# Side-chain changes in a nanobody designed against a Streptomyces PqqD family protein

The target is a PqqD family protein from Streptomyces, or possibly one domain of it: MPLLQLTERTAFDPADGAGILLGGSQGDYFELNPVATLMLQAALRYDTAEEAVSHLRERIDASEDTLREGLADLTAQLAEKRLAEPGRTPTSSS

The starting binder is a 117-residue nanobody (VHH): QLQLVESGGGLVQAGGSMRLSCAASGSISNYIMGWHRQAPGKQRELVAAIYLGVPDYDDSVKGRFTISRDNTKNTVYLQMNSLKVEDTAVYYCARLDGYINYEAAYWGQGTQVTVSS

This is the structural model for those sequences.
């Protein structure tokens, strides 16, 4: 199960590097910056933050911690707009 | 509380070049930073943004403008080449907190760029 799943009424088009989301509670249109597009693609594909970050580091010159924080921020913003939700409950112990 | 101070604006001939700087009072390395511009009587529009070394440009400036940053100086730059009269505007530096729809959290006061024919 991937890190994120889109909500039922949400569609994502990664477009030409700056992706578009359609949906949410009001059926609205949303634009993603290029890095956020890569992050969402990875979060929809990989099961763990570790795998997603490892993939993103091949394309983005940033530290592992920076990418983890970016993924968490994107996830919170998508959840607030009801565009995506976690695919699994995050492990509470680490 | 974050303060952004633009500099480098002024008068330049069409076809010329100019470099704008934006000094931040705190760390900007992990944030989306951008330049917007507002011509007289027009809406403020995004010119360029940069996040984690990845730039994004408005089509009107692609190939002519370059956004960059120096994290050791907490500074963002906009190198403007092949300037046109249409580029005349007040240029604003911004920190953009939105991964979705480039929403600005902090604005600078702006620097005037005037391109004469």
């Amino acid at each position: 199960m991937p890190l994120l799943q889109l909500t039922e009424r949400t569609a994502f088009d990664p477009a030409d590097g700056a992706g578009i989301l359609l949906g949410g509670s009001q059926g609205d249109y949303f634009e993603l910056n290029p890095v956020a597009t890569l992050m969402l693609q990875a979060a929809l594909r990989y099961d763990t933050a570790e795998e997603a970050v490892s993939h993103l580091r091949e394309r983005i010159d940033a530290s592992e911690d920076t990418l983890r924080e970016g993924l968490a921020d994107l996830t919170a913003q998508l959840a607030e707009k009801r565009l995506a939700e976690p695919g699994r409950t995050p492990t509470s112990s680490s | 509380q974050l303060q952004l101070v633009e500099s480098g604006g002024g008068l330049v001939q069409a076809g010329g070049s100019m470099r704008l700087s934006c000094a931040a009072s705190g760390s900007i390395s992990n944030y989306i930073m951008g330049w917007h511009r507002q011509a007289p009587g027009k809406q403020r529009e995004l010119v360029a943004a940069i996040y984690l070394g990845v730039p994004d440009y408005d089509d009107s400036v692609k190939g002519r403008f370059t956004i960059s940053r120096d994290n050791t100086k907490n500074t963002v730059y906009l190198q403007m080449n092949s300037l046109k009269v249409e580029d005349t505007a007040v240029y604003y530096c911004a920190r953009l907190d939105g991964y979705i729809n480039y929403e600005a959290a902090y604005w600078g006061q702006g620097t005037q760029v005037t391109v004469s024919s």

The site combines a target strand, Tyr29 to Leu32, with helical surface that includes Pro34 to Met39 and Thr66 to Lys81, and loop residues such as Asn33 and Ile60. The nanobody's CDR2 lies over target Val35 and Ile60, while CDR3 reaches both the strand and the helices. Numbering is sequential along each chain and follows no antibody scheme. Plausible as they may be, all structures and binding effects here are computed, and none is measured.

## CDR2 at target Val35

The first variant changes the binder by Tyr51Trp, and predicted binding is greatly reduced. In the starting design the tyrosine rests against target Val35, but with tryptophan the nanobody has no reliable placement. The larger ring may not fit, though there are no trustworthy contacts to check that against.

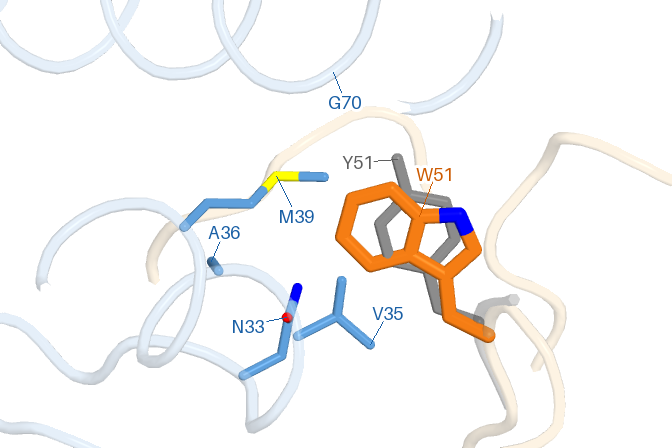
Binder change Tyr51Trp, with the old side chain in gray, the new one in orange, and target Asn33, Val35, Ala36 and Met39 in blue. Each close-up shows one of several predicted models, with close polar atoms joined by dashes; the text counts only contacts that most of the models share.

With Tyr51Leu, the nanobody is far less likely to bind, by the model. Leucine is smaller and could in principle cover target Val35, yet the placement is again uncertain. Hydrophobicity alone seems insufficient here, and tyrosine's shape or hydroxyl may matter.

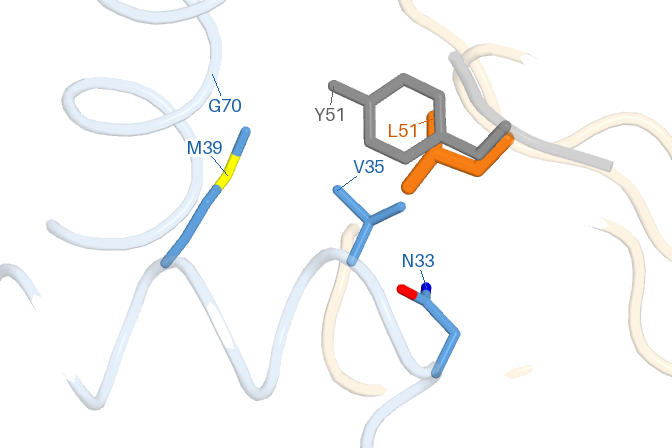
Binder change Tyr51Leu near target Asn33, Val35, Met39 and Gly70.

## CDR3 between the strand and the helices

Ile100Trp reduces predicted binding. Both side chains touch target Phe30, Leu32, Gln77, Leu78 and Lys81, but the neighbors adjust. Binder Asp97 and Tyr99 lose their backbone hydrogen bonds to target Gln77, although Tyr99 gains bonds to target Asn33 and Asp73. The bulky indole probably shifts the loop.

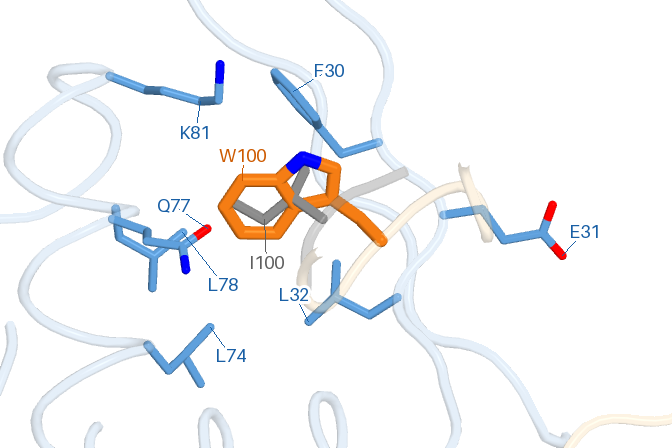
Binder change Ile100Trp among target Phe30, Leu32, Gln77, Leu78 and Lys81.

Next door, Asn101Trp makes binding less likely in the model. The asparagine pairs backbone to backbone with target Glu31 and also hydrogen-bonds to that backbone through its side chain. Tryptophan trades these bonds for contact with target Phe30 and Lys81, apparently a poor exchange at a strand edge whose polar groups need partners.

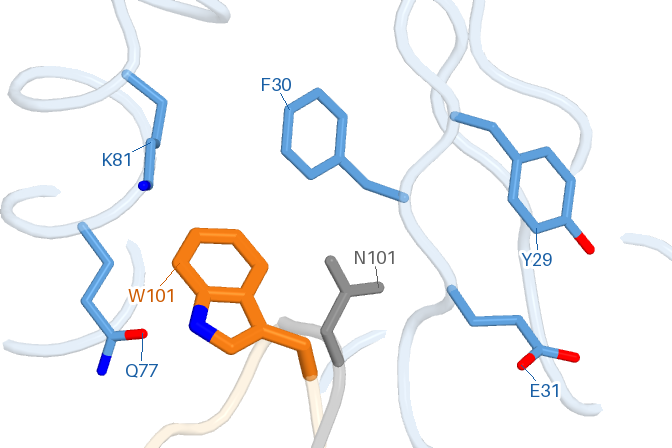
Binder change Asn101Trp beside target Phe30, Glu31 and Lys81.

For Tyr99Ile, predicted binding is reduced. The tyrosine lies against target Ala36, Gly70, Asp73, Leu74 and Gln77, and of these isoleucine covers only Ala36 and Leu74. Backbone hydrogen bonds to target Asn33 and Gln77 are still present, so the likely cost is a less completely filled space between the helices.

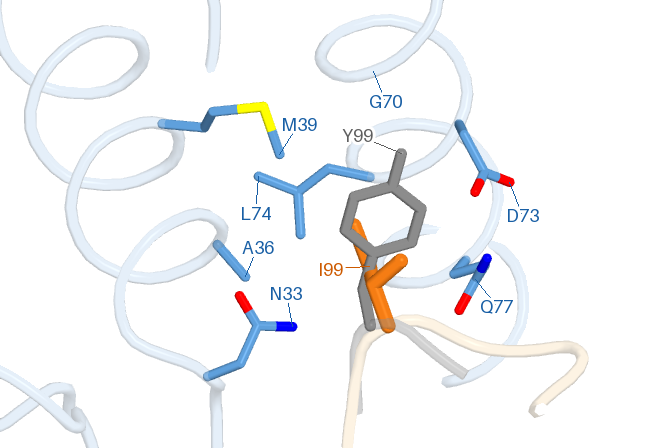
Binder change Tyr99Ile among target Ala36, Gly70, Asp73, Leu74 and Gln77.

Asn101Lys lowers the modelled likelihood of binding. The main chain still pairs with target Glu31, and only the side-chain hydrogen bond disappears. Taken with the tryptophan variant, this suggests that asparagine's short amide is itself useful. The starting design remains the current lead.

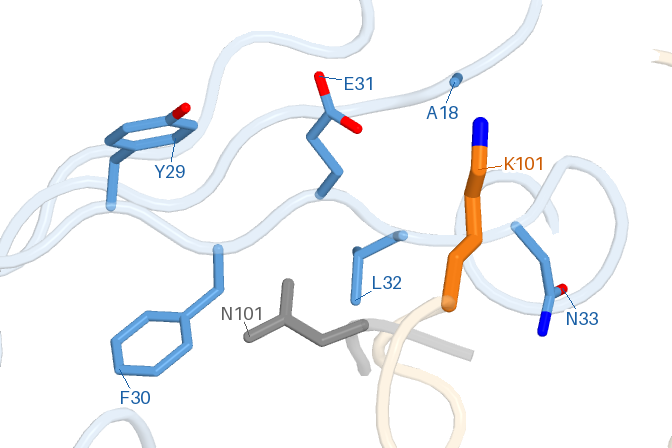
Binder change Asn101Lys along target Tyr29, Phe30, Glu31 and Leu32.

## CDR1 opposite target Thr66 and Glu69

With Asn30Arg, predicted binding is greatly improved. The binder's asparagine only grazes target Thr66 and Glu69, whereas arginine forms salt bridges with Glu69 and Asp73, a helical turn apart. Its length and positive charge appear well matched to this acidic patch. Elsewhere, binder Ile32 and Tyr51 settle against target Asn33, and Tyr51 also reaches target Met39. This variant becomes the current lead, and Arg30 is carried forward.

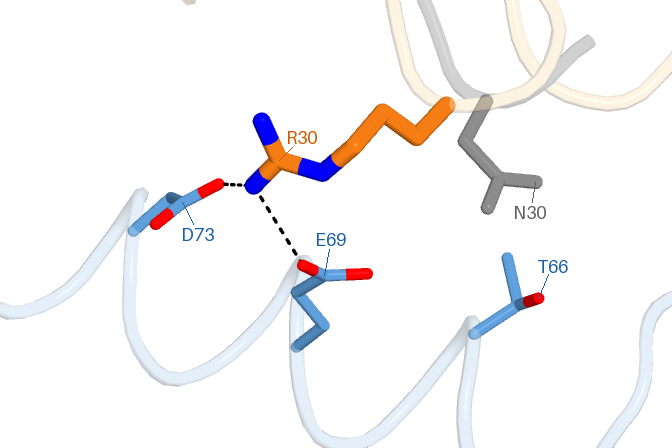
Binder change Asn30Arg opposite target Thr66, Glu69 and Asp73.

## CDR3 around target Leu74 and Leu78

Tyr99Ser leaves the nanobody much less likely to bind than the current lead, by the model. Serine keeps backbone hydrogen bonds to target Asn33 and Gln77 but has none of the ring's packing against Ala36, Asp73, Leu74 and Gln77. The recently gained contacts of binder Ile32 and Tyr51 also go. Backbone bonding alone seems unable to do this position's work.

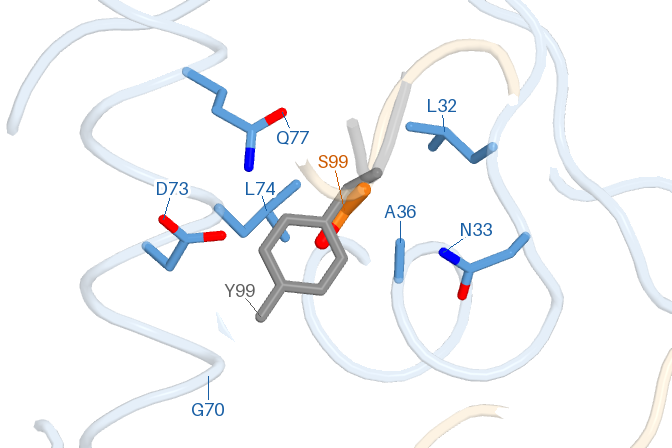
Binder change Tyr99Ser with target Asn33, Ala36, Asp73, Leu74 and Gln77.

Ile100Met sharply reduces predicted binding. Methionine retains target Phe30, Gln77, Leu78 and Lys81 and adds Leu32, which isoleucine no longer touches in the current lead, so its own contacts do not explain the drop. The cost may lie in its flexibility, or at target Asn33, which loses contact with binder Ile32 and Tyr51 and a hydrogen bond with binder Tyr102.

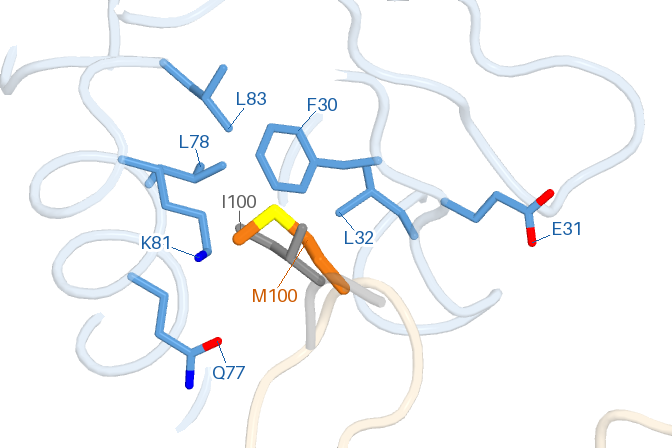
Binder change Ile100Met among target Phe30, Leu32, Gln77, Leu78 and Lys81.

The Tyr99Arg variant is far less likely to bind, according to the model. Arginine makes a salt bridge with target Asp73 and lies along Leu74 and Gln77, but it gives up Ala36, and binder Ile32 and Tyr51 come away from target Asn33. A charge pair apparently cannot replace a ring in this partly nonpolar pocket.

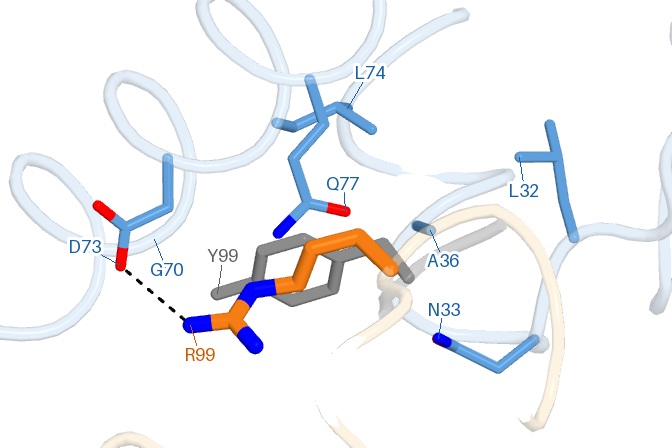
Binder change Tyr99Arg near target Ala36, Asp73, Leu74 and Gln77.

## CDR2 across target Val35 and Ile60

Val54Ile reduces predicted binding. Valine touches target Val35, and isoleucine's extra carbon extends the contact to Pro34. Meanwhile, binder Ile32 and Tyr51 lose target Asn33, and Tyr51 loses target Met39. Even this small addition may nudge the neighboring surfaces apart.

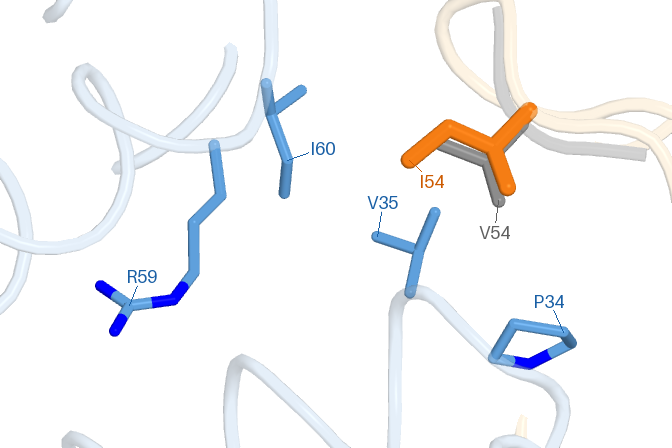
Binder change Val54Ile beside target Pro34, Val35, Arg59 and Ile60.

With Leu52Phe, binding becomes much less likely in the model. Leucine nestles against target Ile60, Ala62 and Thr66, whereas the phenylalanine variant yields no dependable arrangement of the complex. A broad, rigid ring may be too much for that patch, although no new contacts can confirm it.

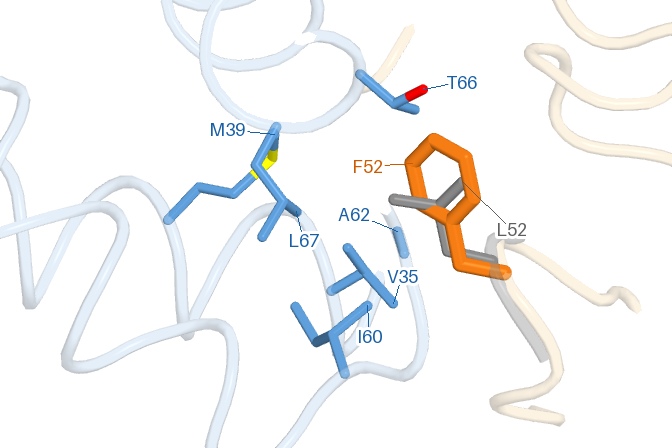
Binder change Leu52Phe near target Ile60, Ala62, Thr66 and Leu67.

## The pocket between target Ala36 and Leu74

Tyr99Thr greatly reduces predicted binding. Threonine adds a side-chain hydrogen bond to target Gln77 but, like serine, loses all the ring's packing, along with the contacts of binder Ile32 and Tyr51 to target Asn33. The extra bond seems small compensation for a vacated pocket.

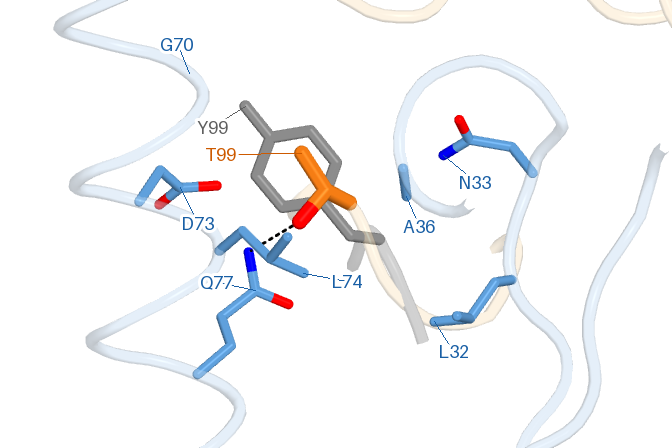
Binder change Tyr99Thr with target Asn33, Ala36, Leu74 and Gln77.

Tyr99Phe makes the nanobody more likely to bind, by the model. Phenylalanine preserves the backbone hydrogen bonds and the contacts with target Ala36, Asp73 and Leu74. It stops packing against target Gln77 and picks up Asn33, Met39 and Gly70, while binder Tyr51 lets go of Met39. Without a hydroxyl to accommodate, the ring can probably sit more snugly among nonpolar groups. The current lead now carries both Arg30 and Phe99.

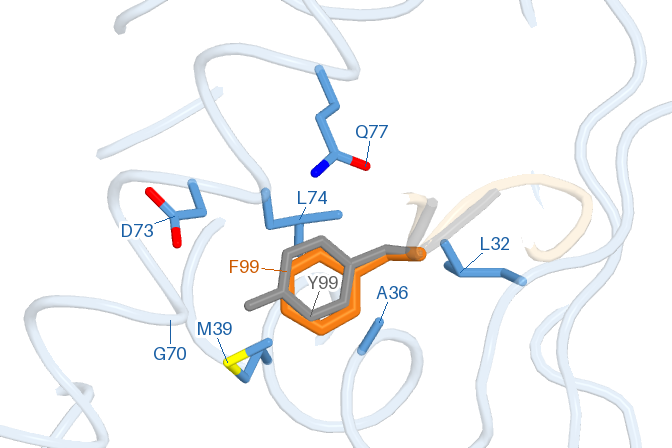
Binder change Tyr99Phe among target Ala36, Met39, Gly70, Asp73 and Leu74.

## Polar contacts at target Glu69 and Asn33

For Arg30Gly, predicted binding is strongly reduced. In the current lead the arginine bridges to target Glu69, though no longer to Asp73, and glycine makes no lasting contact at all. This supports a role for the salt bridge, although glycine may also loosen CDR1.

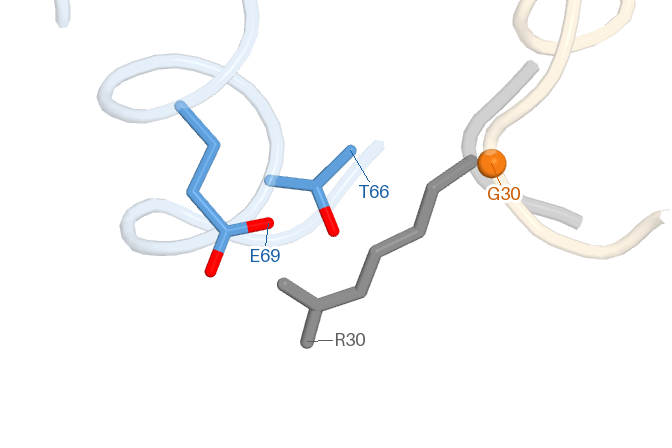
Binder change Arg30Gly opposite target Thr66 and Glu69.

Tyr102Arg makes binding far less likely in the model. The tyrosine both leans on and hydrogen-bonds to target Asn33, while arginine forms a salt bridge with target Glu31 instead. Asn33 also loses its packing with binder Tyr51 and Phe99 and its backbone pairing with Phe99. The network around Asn33 appears to be worth more than the new charge pair.

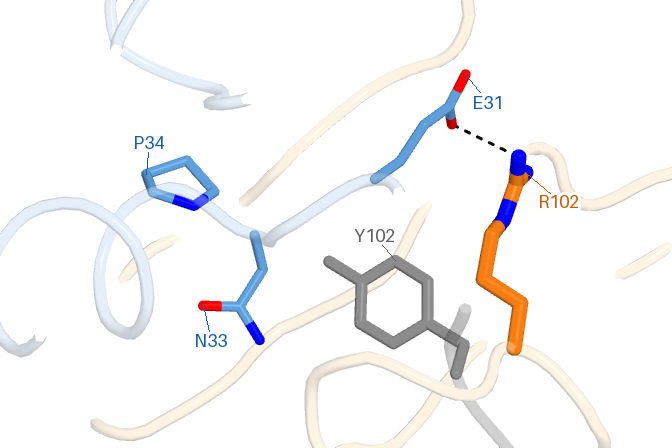
Binder change Tyr102Arg beside target Glu31, Asn33 and Pro34.

## Nonpolar patches under CDR2 and CDR3

Val54Trp brings a large reduction in predicted binding. Tryptophan keeps valine's contact with target Val35 and reaches on to Leu38 and Arg59, so the contacts alone do not explain the result. Together with the isoleucine variant, it suggests that this position tolerates added bulk poorly.

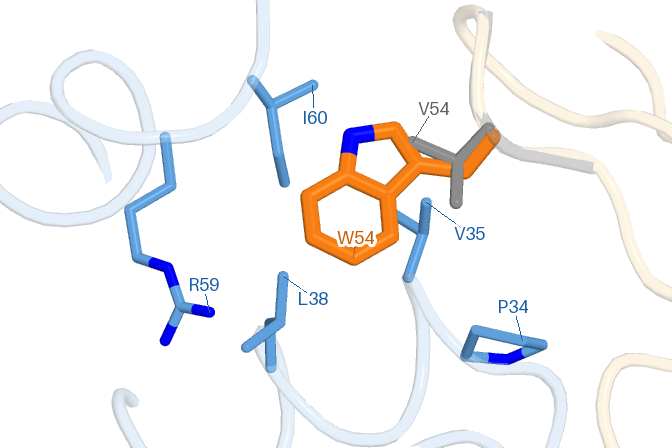
Binder change Val54Trp near target Val35, Leu38 and Arg59.

With Ile100Glu, the nanobody is much less likely to bind, by the model. Isoleucine sits against target Phe30, Gln77, Leu78 and Lys81, but the glutamate variant cannot be placed with any certainty. Although Lys81 offers an opposite charge, burying a carboxylate beside Phe30 and Leu78 would probably be costly.

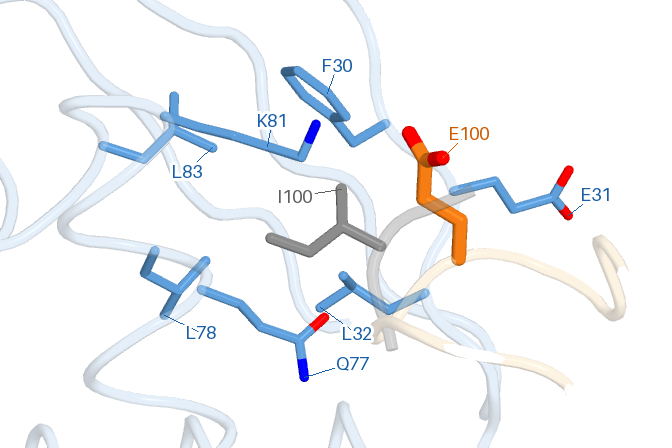
Binder change Ile100Glu among target Phe30, Gln77, Leu78 and Lys81.

Leu52Asn greatly reduces predicted binding. Leucine covers target Ile60, Ala62 and Thr66, and with asparagine no convincing binding mode emerges. The two side chains are similar in size, so polarity is the likely problem. Given the phenylalanine result, the patch seems to need both a nonpolar surface and a suitable shape.

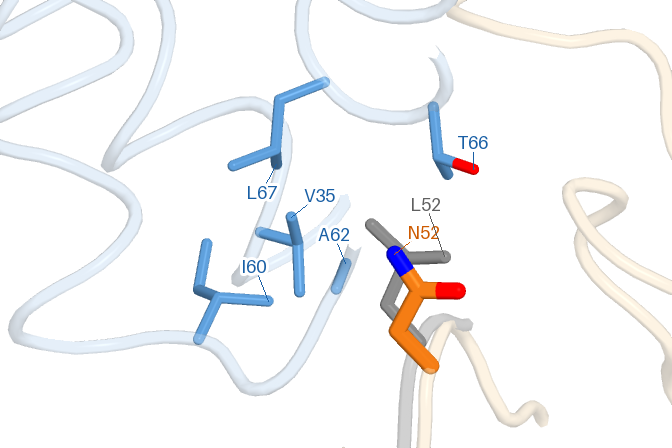
Binder change Leu52Asn, superimposed on the current lead's pose, with target Ile60, Ala62 and Thr66.

## The interface as a whole

The best design overall carries Asn30Arg and Tyr99Phe. By the model it is far more likely to bind than the starting nanobody, and its interface is predicted with confidence.

Its sequence is: QLQLVESGGGLVQAGGSMRLSCAASGSISRYIMGWHRQAPGKQRELVAAIYLGVPDYDDSVKGRFTISRDNTKNTVYLQMNSLKVEDTAVYYCARLDGFINYEAAYWGQGTQVTVSS

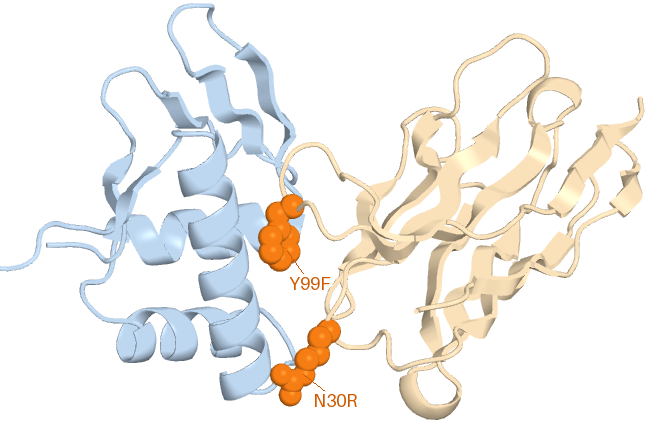
The final complex, with the target in pale blue, the binder in pale orange, and the changed side chains Arg30 and Phe99 as orange spheres.

The predictions favor a binder whose CDR3 combines close packing with backbone hydrogen bonds. Position 99 prefers an aromatic ring between target Ala36 and Leu74, with phenylalanine ahead of tyrosine. Position 100 suits a compact, branched hydrophobe, isoleucine, against target Phe30 and Leu78. Binder Asn101 supplies a short amide for the backbone of target Glu31, and binder Tyr102 supplies a ring and a hydrogen bond for target Asn33.

In CDR1, the model favors a long, positive side chain at position 30, where arginine reaches target Glu69. In CDR2, it favors keeping Tyr51 and the small Val54 over target Val35, and the aliphatic Leu52 against target Ile60, Ala62 and Thr66. Binder Asp56, Asp97 and Glu103 also meet target Pro34, Gln77 and Lys81, respectively, but no variant tests their importance.

The predictions argue against extra bulk at binder positions 51, 52, 54 and 100, against polar or charged replacements at 52, 99 and 100, and against giving up the rings at 51, 99 and 102 or the amide at 101. Extra contacts are no guarantee of better predicted binding: a salt bridge helps where it replaces a glancing contact, but not where it displaces a well-packed ring.